# Fitting a minibinder to adenain

A methionine on one of adenain's helices lay at the center of this binding site, flanked by hydrophobic side chains and, farther out, polar and charged ones. The target was adenain from Araneidae, possibly a single domain of it, and the binder was a 63-residue miniprotein. All structures and binding effects here were computed, and only experiments could confirm them.

Target sequence: MNGNQIHFILSRDSTTSPFFKGVYASDKIPFIKEKKYAFVVNSDESSEPGSHWLAFYCENGCIEFFDSFGNPPDFYDSRFHEITLRYPSVCWNSTPLQNLTSNVCGMYCIYFILKRCQGNSLYSIVNNLVHCKTNDFRL

Starting binder sequence: MNYFLMKLKEHRYLVMLDDGTLVYLYLPDDGNSDPAIWPADGDEPVDDPDVTATVVEIVKKAR

Computed backbone of the complex, before any changes:
Amino acid sequence: MNGNQIHFILSRDSTTSPFFKGVYASDKIPFIKEKKYAFVVNSDESSEPGSHWLAFYCENGCIEFFDSFGNPPDFYDSRFHEITLRYPSVCWNSTPLQNLTSNVCGMYCIYFILKRCQGNSLYSIVNNLVHCKTNDFRL
Amino acid sequence: MNYFLMKLKEHRYLVMLDDGTLVYLYLPDDGNSDPAIWPADGDEPVDDPDVTATVVEIVKKAR
Repeated sequence: MNGNQIHFILSRDSTTSPFFKGVYASDKIPFIKEKKYAFVVNSDESSEPGSHWLAFYCENGCIEFFDSFGNPPDFYDSRFHEITLRYPSVCWNSTPLQNLTSNVCGMYCIYFILKRCQGNSLYSIVNNLVHCKTNDFRL
Repeated sequence: MNYFLMKLKEHRYLVMLDDGTLVYLYLPDDGNSDPAIWPADGDEPVDDPDVTATVVEIVKKAR
């Protein structure tokens, strides 16, 4: 799954499109003025082919970082941790949700942003992804 | 065939197949409505009946 596919889905869904800002390389994240927003970011800079998709969601002074591998924001590009420093509250999922060998991280980011924009908490989204049969990856 | 299935909303699904197929499916469970399938990554219609049948069966078994 590539960045254009993620952008096409999240920019056209009526639930996510009001808050979704775009899909960015790690070096191309814009400054965002809005108090409620979401975006998808690649772990790689724009000069790289891209390796892993990650999501940010911000609401009510809390910035949330979502990683289907369960790593914290400072595991990746230093700009991810730097974004979190702008907010009084920071949360991320520490539970790994996928095997490291699969290419479904983009699907997890779409699910997170959709469910978060629907009003579900980070915790409930992660818990559902751990146990939900309709989201089972089958190889 | 391997797949990833995501329920987006009531009766609405996003399905990724291992051959690169990425589609939305609308499949109500009332028995009276026809399924609707369309690409999630473009505007080119899904016109392969085997793809449609595969995706419908995946969703029916999962719900």

The binder's F4, M6, L14 and M16, on its first two strands, surrounded that methionine, target M107. Its L22, Y24 and a nearby loop faced the target's N-terminal end and the helix bearing Q5, I9 and R12. Each trial altered the baseline, the best design up to that point, and every change refers to a binder residue.

## The strands around target M107

Trial 1 combined L5->I, L14->Q and D43->E. L5 had only grazed the target's T134, N135 and D136, L14 had packed against its I9 and M107, and D43 had formed a salt bridge with its R12. The variant was expected to be a weaker binder, and no reliable pose emerged. A polar amide may have suited the hydrophobic surroundings of position 14 poorly, although the other changes could also have contributed.

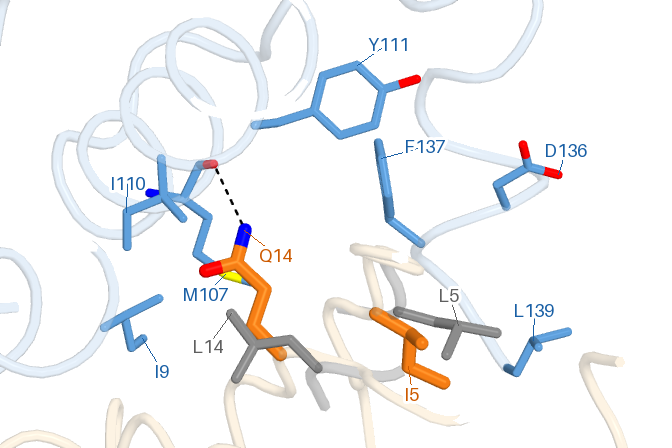
L5->I and L14->Q near target I9, M107 and D136, with old side chains in gray, new ones in orange and target residues in blue. Each close-up shows one of several predicted models, with close polar atoms joined by dashes; the text follows the consensus of the predictions, so the two can differ.

Trial 2 made Y3->W, L14->I and M16->A. Y3 had held target R138 through packing and hydrogen bonds, including one between backbones, while L14 and M16 both lay against target M107. A weaker binder was again expected, with no dependable placement. Shortening one side chain and moving the branch point of another might have loosened the fit around the methionine, but tryptophan's effect could not be separated from theirs.

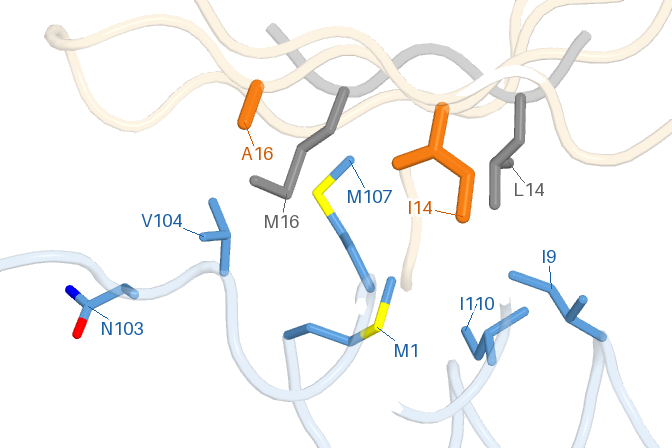
L14->I and M16->A beside target I9, V104 and M107.

Trial 3 tested F4->Y alone, at a ring that had rested on the target's V104, M107, Y108 and F137. Predicted binding was about the same, and the baseline stayed. Tyrosine kept V104 and M107, exchanging the aromatic neighbors for D136. The site apparently accommodated a hydroxyl without rewarding it.

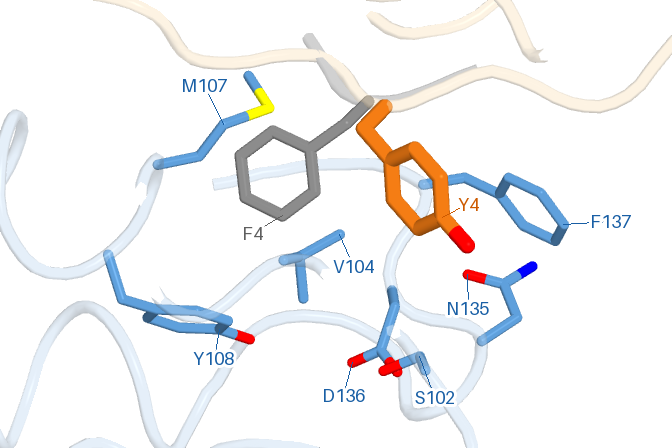
F4->Y among target V104, M107, Y108, D136 and F137.

Trial 4 brought together Y3->Q, L5->Y and M6->F. Y3 had engaged target R138, L5 had made little contact, and M6 had packed on target M107 and Y111. This design was expected to be a weaker binder and could not be positioned with confidence. A rigid ring may have fitted less easily than flexible methionine at position 6, though no trial tested that alone.

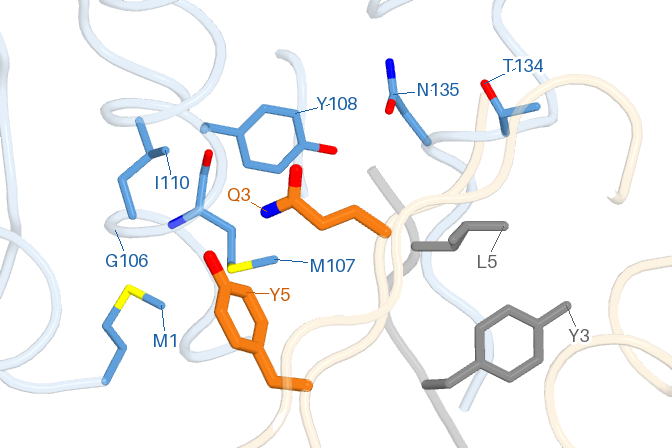
Y3->Q and L5->Y laid onto the baseline's pose, with target M107, Y108, T134 and N135.

In trial 5, Y3->H placed a smaller ring where tyrosine had bonded to target R138. The variant was expected to bind about as well as the baseline and was not adopted. Histidine scarcely reached R138, but binder L5 gained a backbone hydrogen bond with target F137 and binder M6 met target Y108. Binder L8 lost its backbone bond to target Q118. The gains and losses may have balanced, suggesting that the tyrosine was dispensable.

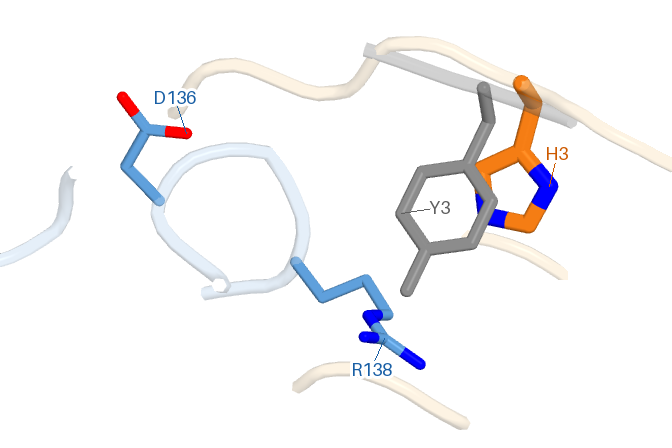
Y3->H next to target D136 and R138.

Trial 6 introduced N2->L, L5->I and L8->E. Binder N2 had touched target L139, and L5 had sat at the margin. L8 had packed on target L114 and made the backbone bond to Q118. The expectation was a weaker binder, without a trustworthy pose. Glutamate would have brought a negative charge beside the target's hydrophobic L114 and acidic D13, a plausible but unisolated cause.

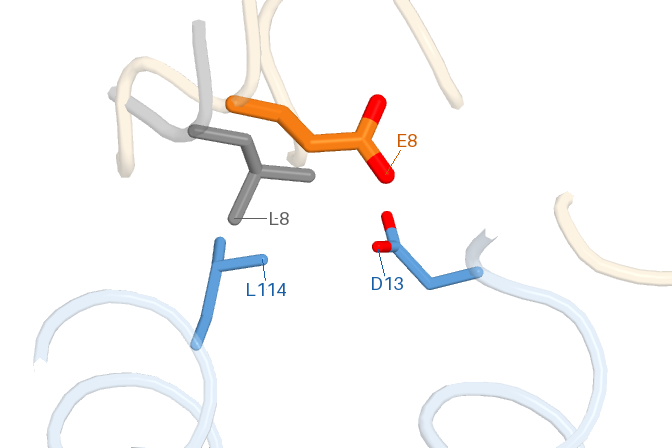
L8->E near target D13 and L114.

Trial 7 made the single change L14->W, replacing the leucine that lay against target I9 and M107. It was expected to give a weaker binder, and the complex had no well-defined arrangement. The indole was probably too large for the space. Together with the less conclusive glutamine and isoleucine variants, this suggested that both shape and hydrophobicity mattered here.

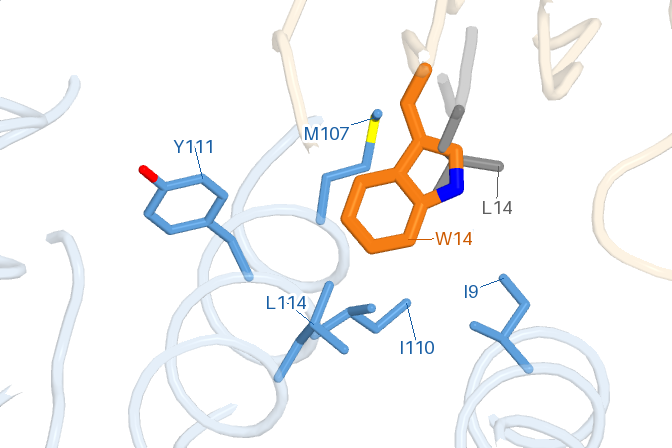
L14->W among target I9, M107, I110, Y111 and L114.

Trial 8 tried L8->V at the residue contacting target L114 and Q118. The result was expected to be a stronger binder and became the baseline. Valine kept the packing on L114, although the backbone bond to Q118 disappeared. Binder M6 now reached target I110, and binder M16 reached target V104. A shorter side chain, well suited to a β-strand, may have let the sheet settle more snugly.

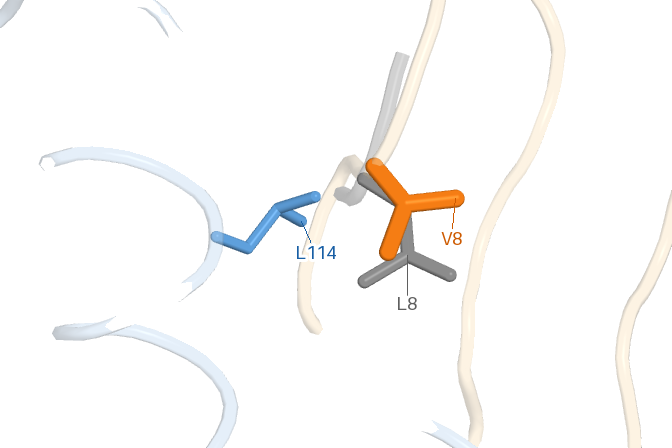
L8->V beside target L114.

## The N-terminal helix and the adjoining core

Trial 9 tested L22->F on the third strand, where leucine had touched the target's M1, Q5 and I9. A weaker binder was expected. Phenylalanine retained those partners and added M107, and binder K9 gained a salt bridge with target D13. However, binder M6, M16 and A40 lost their respective contacts with target I110, V104 and I9. The larger ring seemed to gain its contact at its neighbors' expense.

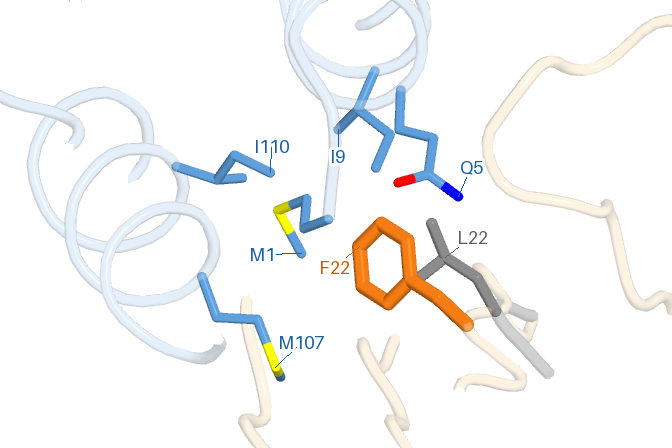
L22->F with target M1, Q5, I9 and M107.

Trial 10 combined F4->M, L22->N and D41->G. F4 had covered the target's V104, M107, Y108 and R138, L22 had lain against its M1, Q5 and I9, and D41 had hydrogen-bonded to its Q5. This variant was expected to be a much weaker binder. The pose shifted, with the new methionine on target M107, Y108 and Y111, while asparagine and glycine hardly met the target. Binder V8 lost target L114, and binder L14 lost target M107. Giving up the hold on the N-terminal helix while reshaping position 4 probably unsettled the whole sheet.

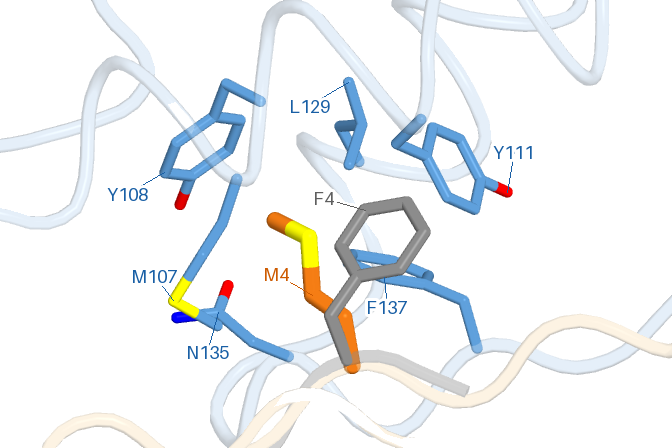
F4->M near target M107, Y108 and Y111, with the old binder laid onto the new pose.

Trial 11 made M6->Y, K7->Q and A40->L. M6 had nestled against the target's M107, I110 and Y111, K7 had made a backbone hydrogen bond to its K115, and A40 had touched its I9. A far weaker binder was expected, and no credible pose was found. Crowding at position 6 or 40 was one possibility. As in trial 4, an aromatic residue at position 6 accompanied a loss without being shown to cause it.

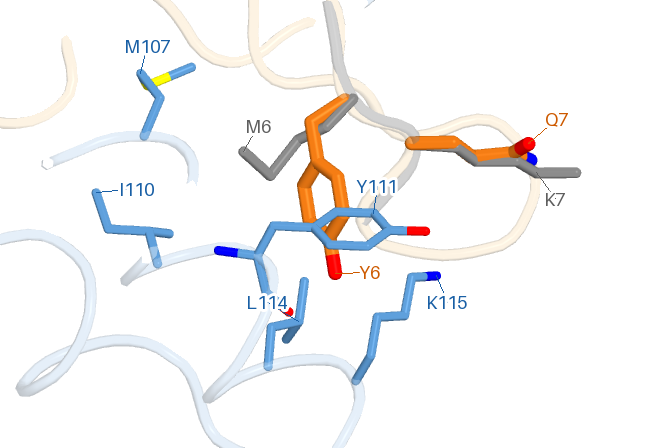
M6->Y and K7->Q laid onto the baseline's pose, with target M107, I110, Y111, L114 and K115.

Trial 12 introduced M16->Q, D34->E and P39->K. M16 had packed on target V104 and M107, whereas D34 and P39 had no lasting target contact. The design was expected to be a much stronger binder, and all three changes entered the baseline. Glutamine still lay against M107 and added a hydrogen bond to the backbone of target N103. Similar in length to methionine but with a polar tip, it seemed suited to this boundary between helix and loop. E34 and K39 made no steady contact, but could have contributed indirectly.

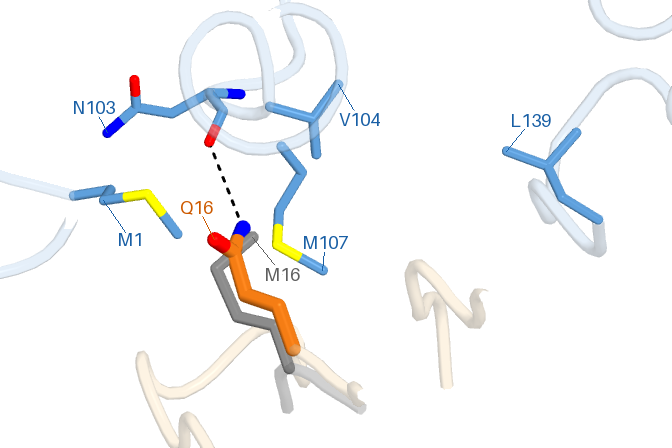
M16->Q beside target N103, V104 and M107.

## The supporting fold and the sheet's edges

Trial 13 changed G31->D in a loop, W38->F on the fourth strand and A53->E in the binder's helix. None of the old residues had consistently touched the target. The variant was expected to be a much weaker binder and had no reliable pose. Contacts offered no explanation, although losing a flexible glycine or adding charge to the helix might have disturbed the fold.

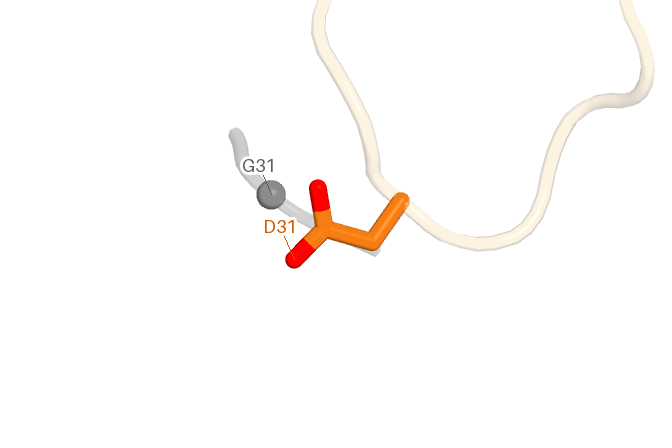
G31->D, with no target residue close enough to be drawn.

Trial 14 tested V51->L, at another helix position without steady target contact. Here too, a much weaker binder was expected. Leucine also stayed clear of the target, but binder L22 lost target I9, and binder K9 traded a hydrogen bond with target S14 for a salt bridge with D13. These modest rearrangements hardly explained so large a loss, which may have arisen from altered packing within the binder.

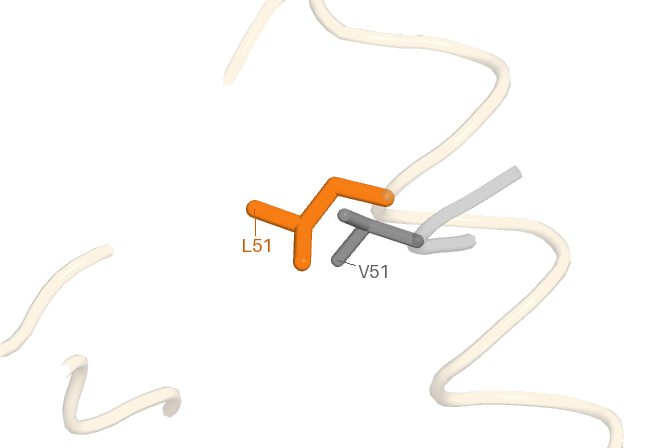
V51->L, too far from the target for any of its residues to be drawn.

Trial 15 combined F4->Y, K7->H and Y24->H. F4 had packed on the target's V104, M107, Y108, F137 and L139. K7 had only brushed its L114, K115 and L139, and Y24 its I9. The design was expected to be a far weaker binder, with its placement unresolved. Because F4->Y had been neutral in trial 3, the histidines were the likelier cause, though the baseline had since changed.

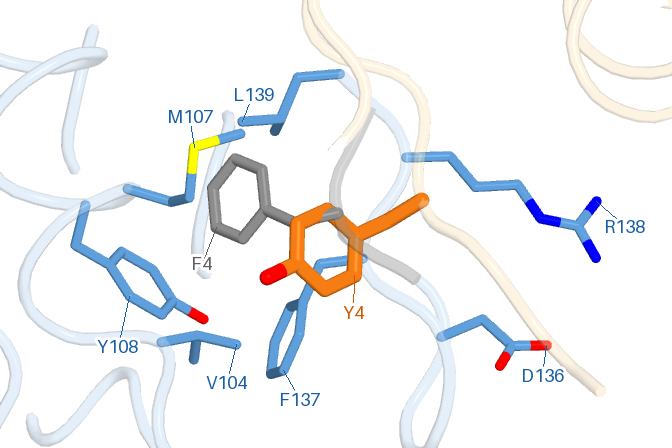
F4->Y laid onto the baseline's pose, with target V104, M107, Y108, F137 and L139.

Trial 16 made A36->E, W38->F and K61->E. A36 and W38, on the fourth strand, had no persistent target contact, and K61 had just grazed target R138. This combination was expected to be a much stronger binder and became the baseline. In a shifted pose, E36 formed a salt bridge with target R12, and F38 packed on the target's Q5, F8 and I9, while E61 made no steady contact. Binder V8 gained target Y111 and recovered the backbone bond to Q118, although binder L14 lost target I9. Matching both the charge and the hydrophobic face of the N-terminal helix probably helped. W38->F had also appeared in trial 13, so its value could not be judged apart from its companions.

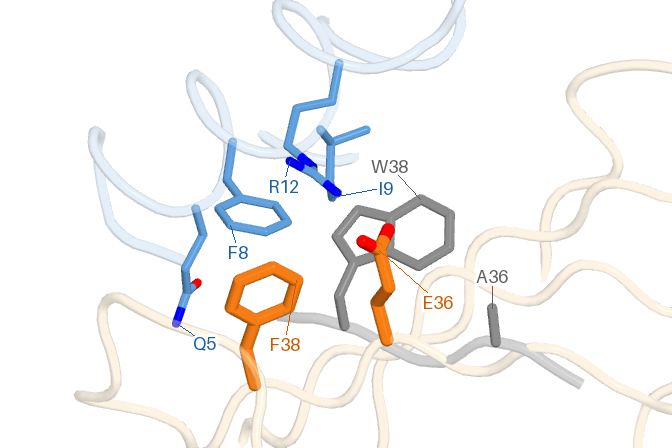
W38->F and A36->E facing target Q5, F8, I9 and R12, with the old binder laid onto the new pose.

## The interface as a whole

The design from trial 16 was the best overall, carrying L8->V, M16->Q, D34->E, A36->E, W38->F, P39->K and K61->E. It had a confidently modelled interface and was expected to be a much stronger binder than the starting design.

Final binder sequence: MNYFLMKVKEHRYLVQLDDGTLVYLYLPDDGNSEPEIFKADGDEPVDDPDVTATVVEIVKEAR

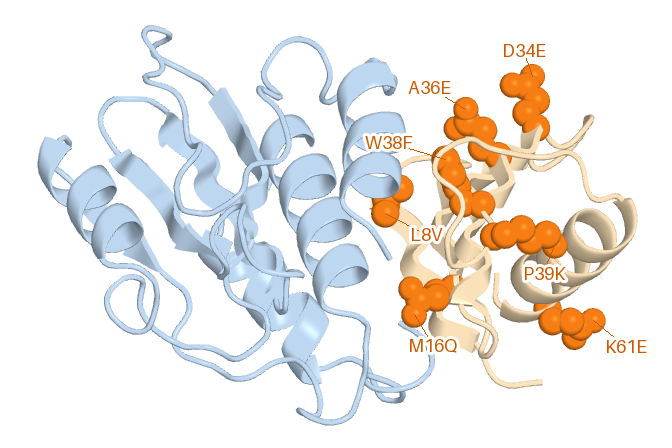
The final complex, with the target in pale blue, the binder in pale orange and side chains differing from the start as orange spheres.

The predictions favored a closely fitted hydrophobic patch around target M107. On the binder, this meant an aromatic ring at position 4, flexible methionine at 6 and leucine at 14, with compact valine at 8 against target Y111 and L114. At the rim, the favored design used glutamine at 16 to reach the backbone of target N103, and lysine at 9 to pair with target D13.

Along the target's N-terminal helix, the predictions favored leucine at binder position 22, phenylalanine at 38 against target Q5, F8 and I9, and glutamate at 36 opposite target R12, although the last two were never tested alone. Binder Y24 packed on target I9 and L114, and the binder's K39, G42 and D43 added hydrogen bonds near the target's N-terminus.

The clearest things to avoid were bulky rings at binder positions 14 and 22 and leucine at 51, away from the interface. Combined changes also argued, less firmly, against aromatics at 6, a negative charge at 8 and polar side chains at 14 or 22.